# Tuning a nanobody against a peptidoglycan endopeptidase

The target was a peptidoglycan endopeptidase from Sphingosinicellaceae, or possibly one domain of it. The site considered here consisted mostly of strands and loops, with a small contribution from a helix.

Target sequence: MPRHSRHIDIARAARACVGTRCRVQGRVPGLALDCIGVAIAAAKGAGLSLSVPHDYCLSADNRDRLAAGLAGAGCLPRDGKPLAGDLALIAVAPAQHHLAVCCGDTFVHAHFGLGRVVEAPLPPEWTPAAWRFPET

Starting nanobody (VHH) sequence: QGQLVESGGGLVQPGGSLRLSCADAGSSSYYNDMAWYRQAPGKERELVARILGYRFIEYADFVKGRFTISRDNAKSTLYLQMNSLKPEDTAMYYCARDKGGIFSATYYWGQGTRVTVSA

Folding the sequences together gives this model.
Amino acid sequence: MPRHSRHIDIARAARACVGTRCRVQGRVPGLALDCIGVAIAAAKGAGLSLSVPHDYCLSADNRDRLAAGLAGAGCLPRDGKPLAGDLALIAVAPAQHHLAVCCGDTFVHAHFGLGRVVEAPLPPEWTPAAWRFPET
Amino acid sequence: QGQLVESGGGLVQPGGSLRLSCADAGSSSYYNDMAWYRQAPGKERELVARILGYRFIEYADFVKGRFTISRDNAKSTLYLQMNSLKPEDTAMYYCARDKGGIFSATYYWGQGTRVTVSA
């Protein structure tokens, strides 16, 4: 039986990504691939393998595509605010969603404006939806 | 309100040292991305050093080991230790805190503190 909580391993792995360069290539479809990379690294820290869909695309109204990708990878939506070790599917603009890893009061995500992965609290106008990594 | 107040600027001889401080009243500043920028007369504002998230630190190339950025989370204060100062370092120095964007870097800015390096 496990001796430590998986959410601690997820948060630790996400935090280890801070400072990593973001991939801001013009041909990459959507910023979700870069924010998905953070999620993959966090999952790997907990001994999980998160499958990356080939055709993720950040376009207008991309929420359903991102949610379908998470569900297809075995993640489950959760009621309430994200807790440490959750993924957050975040409404950052009317037609734009972003993925982050919740570390408690802070979130790790790809910040394309700064060109690096960062850890910060969310602006209050951003609306996160919680998703749990697969149990096993 | 997240107000940034810089201090520690002044007049110093070449080769001298100064320590800049930036008080950040926001409690969330423990993990906010923060930076020092400078602006010399007639020039554009430029990055000097930044600290991202927990401990990632990046310096502009012109720093060449002369400056050290640090943060005291208990005091909500960002520091810039400036050693081996040169006349070219003469500028207004600004503290900046990232607003938490994704696609652009937008900042809350302090009022600045003046550093003058002259013989």

All structures and binding outcomes described here were computed, not measured. Residues are numbered sequentially along each chain rather than by an antibody scheme, and belong to the binder unless marked as the target's. Each trial was built on, and compared with, the best design so far.

## Side chains of the CDR2 and CDR3 loops

The starting nanobody could not be placed reliably on the target, so none of its contacts could be trusted.

Trial 1 made K99F, exchanging a charged CDR3 side chain for an aromatic one. The prediction was that K99F likely disfavored complex formation, and it was dropped. The variant also lacked a dependable pose, leaving the loss unexplained.

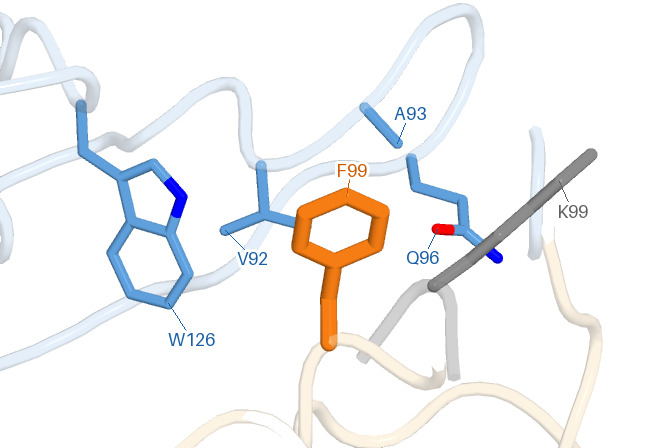
K99F near target V92, A93, Q96 and W126, with the old binder laid onto the new pose, the old side chain gray, the new one orange and target residues blue. These views use one predicted model apiece and draw its polar contacts as dashes; some don't hold up in repeat predictions, and the text doesn't count them.

Trial 2 tested D98L, replacing a CDR3 aspartate that had no established partner. Should the binder carry this leucine, its affinity was expected to fall. D98 stayed, and no reliable pose emerged to suggest a cause.

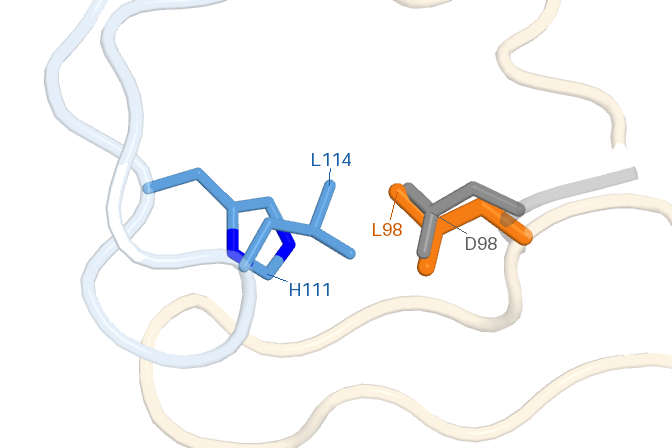
D98L beside target H111 and L114.

Trial 3, F56Y, added a hydroxyl to a CDR2 ring whose contacts were unknown. The computed outcome for engagement of the target was a loss. Placement remained uncertain, and F56 was kept.

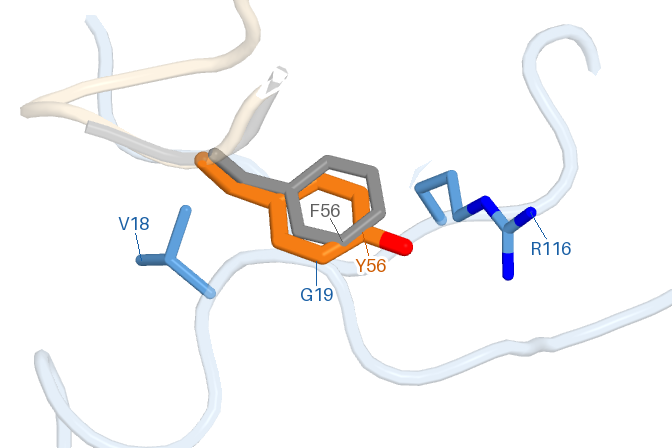
F56Y with target V18, G19 and R116.

Trial 4 made E58D, shortening another unplaced CDR2 side chain while preserving its charge. In the model, this likely hindered complex formation, so E58 remained. There were no trustworthy contacts to interpret.

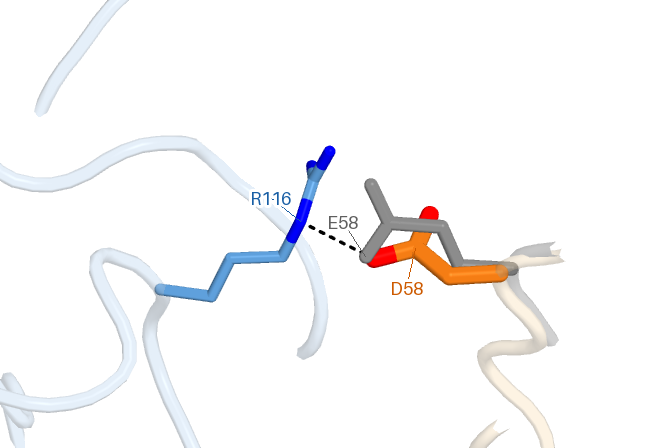
E58D near target R116.

Trial 5 introduced R50P at a CDR2 arginine with no assigned contacts. With this substitution, affinity was predicted to drop, and it was set aside. Proline restricts the backbone and removes its amide hydrogen, but without a credible pose the cause stayed open.

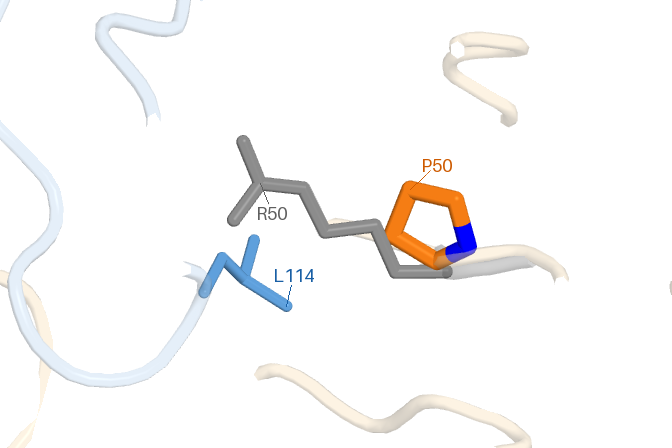
R50P near target L114, with the old binder laid onto the new pose.

Trial 6 returned to the unplaced CDR3 lysine with K99Y. The result was a loss in modelled engagement, again without a settled pose. Neither aromatic residue had helped at position 99, and the starting sequence remained the best design so far.

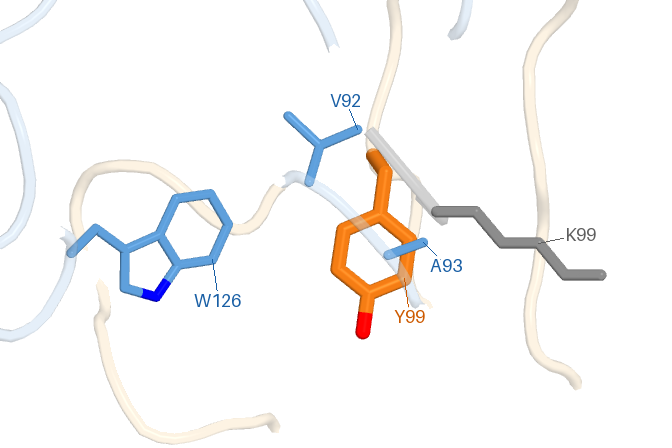
K99Y near target V92, A93 and W126, with the old binder laid onto the new pose.

## The loops and the target's strands

Trial 7 combined Y54P/I102P, in CDR2 and CDR3, where neither original residue had known contacts. The pair likely favored complex formation, according to the prediction, and both substitutions were carried forward.

The complex now had an interpretable pose. P102 rested against target V92, H98 and W126 and formed backbone-to-backbone hydrogen bonds with target F112 and G113, whereas P54 only grazed target E119. Proline may have held CDR3 in a shape suited to this largely hydrophobic patch, although neither substitution was tested alone and the credit belonged to the pair.

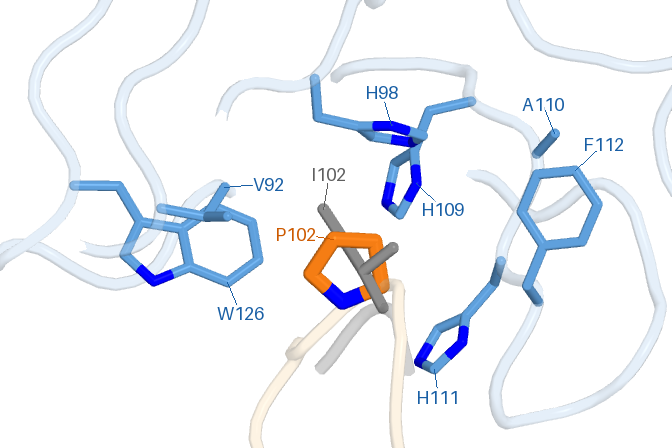
I102P among target V92, H98, H111, F112 and W126.

Trial 8 made E58D/F103L. E58 had formed a salt bridge with target R116, and F103 had lain against target V92 and Q96. Should the binder carry both, its affinity was expected to fall sharply, and they were rejected.

The pose became uncertain again. A shorter acid may have reached the arginine poorly, and leucine may have covered less surface than phenylalanine. E58D alone had been unfavorable earlier, but its share of this loss could not be separated.

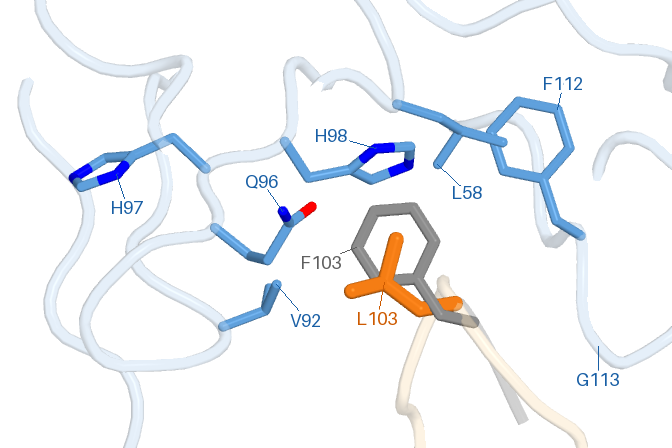
F103L with target V92, Q96, H98 and F112.

Trial 9 reversed a charge with R50E. R50 had donated a hydrogen bond to the backbone of target L114 while sitting near the similarly charged target R116. The predicted outcome for engagement was a large loss, so R50 stayed.

No reliable pose remained. An acid might have seemed a natural partner for target R116, yet both replacements tried here fared poorly. Arginine perhaps supported the local structure in a way that neither glutamate nor proline could.

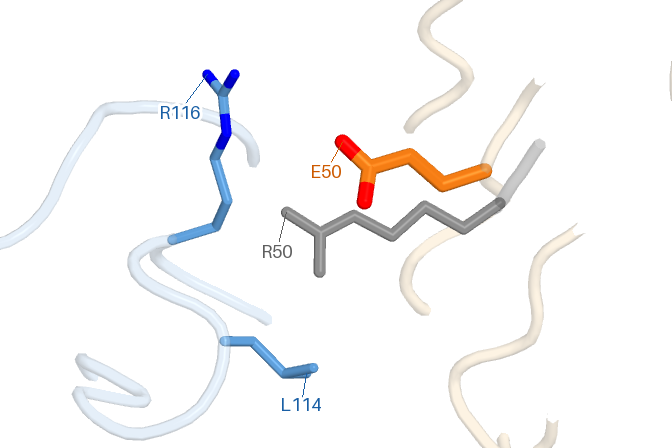
R50E beside target L114 and R116.

## CDR1 and the aromatic side chains

Trial 10 tested Y30R at a CDR1 tyrosine with no persistent target contact. Modelling indicated that it likely promoted complex formation, and it joined the two prolines in the best design so far. R30 found no lasting partner either, so direct contacts did not explain the gain.

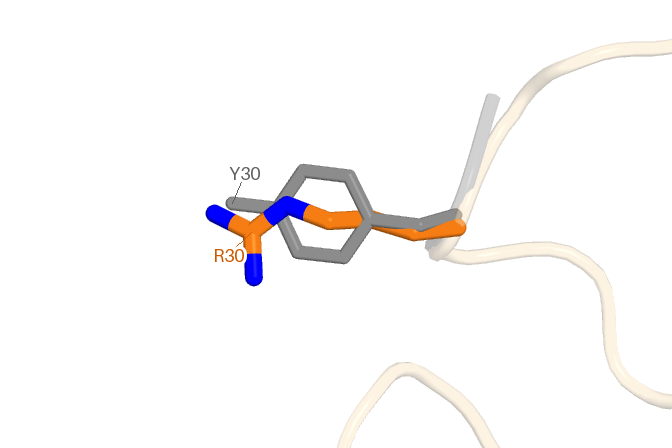
Y30R, with no target residue close enough to be drawn.

Trial 11 repeated F56Y, now with the phenylalanine lying against target G19 and R116. With tyrosine there, affinity was predicted to fall steeply, and F56 was retained. The variant could not be placed with confidence. The added hydroxyl may have been hard to accommodate in this particular arrangement of the interface.

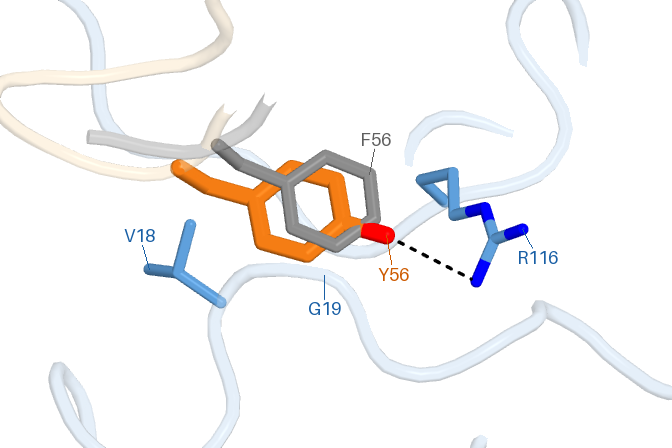
F56Y beside target V18, G19 and R116.

Trial 12 paired F56L/Y107R. F56 had the same neighbors, target G19 and R116, while Y107 in CDR3 only brushed target L114. The computed result was a large loss of engagement, and the pair was discarded.

Again there was no dependable pose. Two rings had been removed and a charge introduced near a hydrophobic residue, so either substitution, or both, could have been responsible.

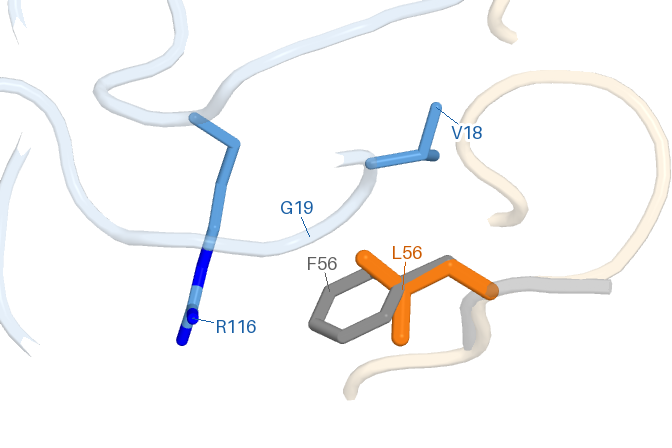
F56L near target V18, G19 and R116, with the variant laid onto the earlier design's pose.

## Around target V118

Trial 13 made D33I in CDR1, where the aspartate had pressed against target L114 and V118. By the prediction, D33I likely favored complex formation by a wide margin, and it was carried forward.

I33 sat against target V118 and A120. Burying a carboxylate among nonpolar groups strips away its water without supplying a polar partner, so a branched hydrocarbon plausibly suited this surface better.

Other contacts shifted too. Y31 moved from target E119 to target P121, L52 gained a backbone-to-backbone hydrogen bond with target E119, and P54 settled against that same glutamate. R50 lost its hydrogen bond to target L114, evidently a dispensable one, along with its closeness to target R116. The benefit may therefore have come partly from a broader adjustment of the fit.

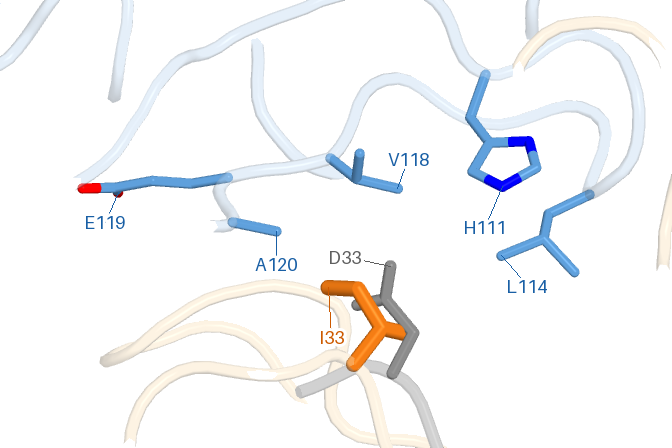
D33I among target L114, V118, E119 and A120.

## Along the target's loops

Trial 14 introduced G101N at a CDR3 glycine that lightly touched target H111 and W126. Should the binder carry it, affinity was expected to hold about steady, and it was not adopted.

N101 only skimmed those residues and target V92. Elsewhere, F103 gained contact with target H98 and R55 was no longer near the like charge of target R15, but G100 lost its backbone hydrogen bond to target H111. These changes may have offset one another.

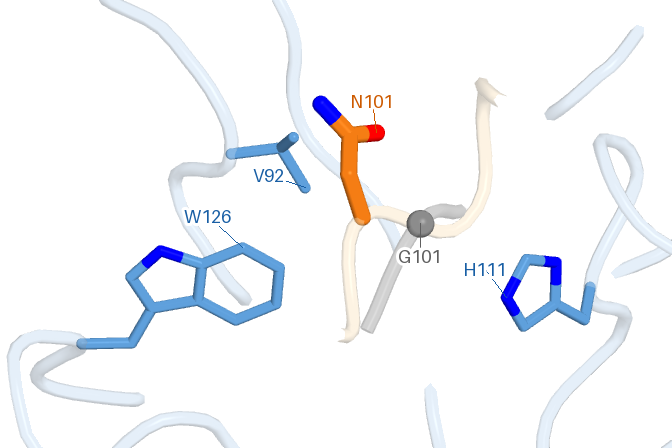
G101N near target V92, H111 and W126.

Trial 15 tested F56Y on the design containing I33, in which F56 lay against target V18 and G19. The modelled outcome for engagement was essentially no change, so F56 stayed.

Y56 kept both contacts, although the hydrogen bond from G100 to target H111 disappeared. The ring no longer leaned on target R116 as it had before trial 11, which perhaps left room for the hydroxyl. The effect of this substitution thus depended on the design that received it.

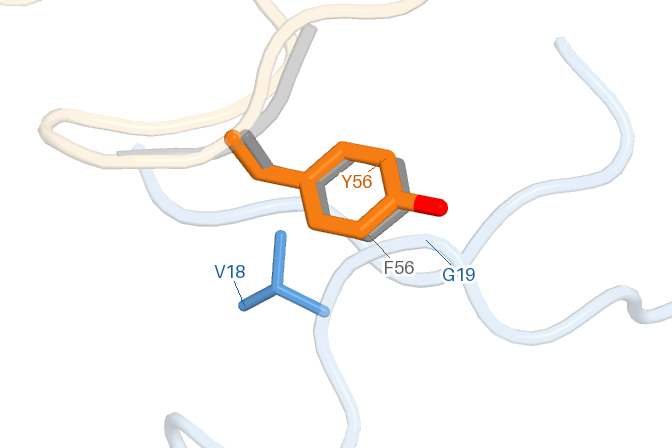
F56Y with target V18 and G19.

Trial 16 made Y107F, removing the hydroxyl from a ring that now rested on target L114. In the prediction, this likely left complex formation unaffected, and Y107 was kept.

F107 preserved the contact, suggesting that the hydroxyl contributed little. R50 came close to target R116 while R55 parted from target R15, trading one like-charge pairing for another.

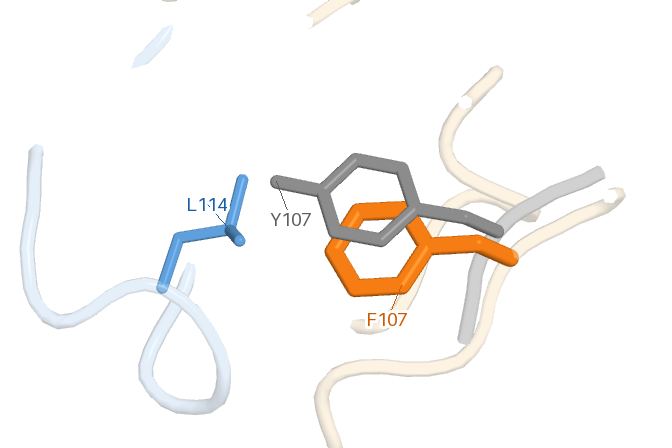
Y107F beside target L114.

## The interface as a whole

The best design overall came from trial 13 and carried Y30R/D33I/Y54P/I102P. It was predicted to engage the target far better than the starting nanobody, through a confidently modelled interface.

Final sequence: QGQLVESGGGLVQPGGSLRLSCADAGSSSRYNIMAWYRQAPGKERELVARILGPRFIEYADFVKGRFTISRDNAKSTLYLQMNSLKPEDTAMYYCARDKGGPFSATYYWGQGTRVTVSA

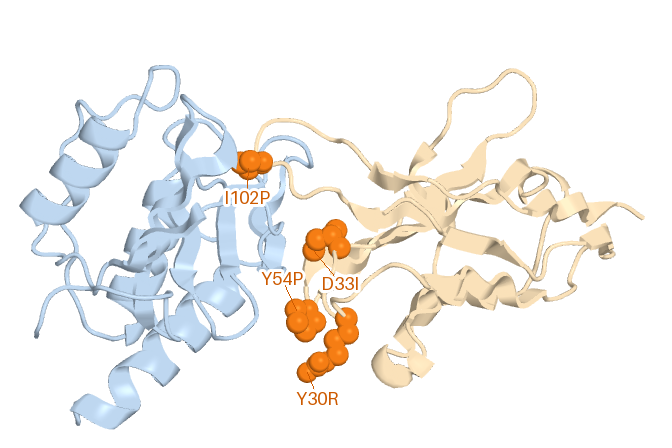
The whole final complex, with the target pale blue, the binder pale orange and the side chains that differ from the start shown as orange spheres.

Along the target's strand, the predictions favored hydrophobic side chains combined with backbone pairing. I33 met target V118 and A120, while L52 lay against target R116 and V118 and bonded to the backbone of target E119. S29 and Y31 covered target P121 nearby. Arginine was preferred to tyrosine at position 30, for no evident structural reason.

In CDR3, the favored design placed P102 against target V92, H98 and W126, a proline supported only together with P54 in CDR2. Aromatic F103 met target V92, Q96 and F112, and D98 and the G100 backbone hydrogen-bonded to target H111. In CDR2, E58 supplied an acid long enough to reach target R116. Either phenylalanine or tyrosine served at positions 56 and 107 in the final setting, although phenylalanine was the safer choice at 56.

The predictions argued against aspartate at 33, proline or glutamate at 50, a shorter acid at 58 and, in the starting design, leucine at 98 or phenylalanine or tyrosine at 99. Removing the rings at 56, 103 or 107 also looked risky, though each removal was tested only as part of a pair.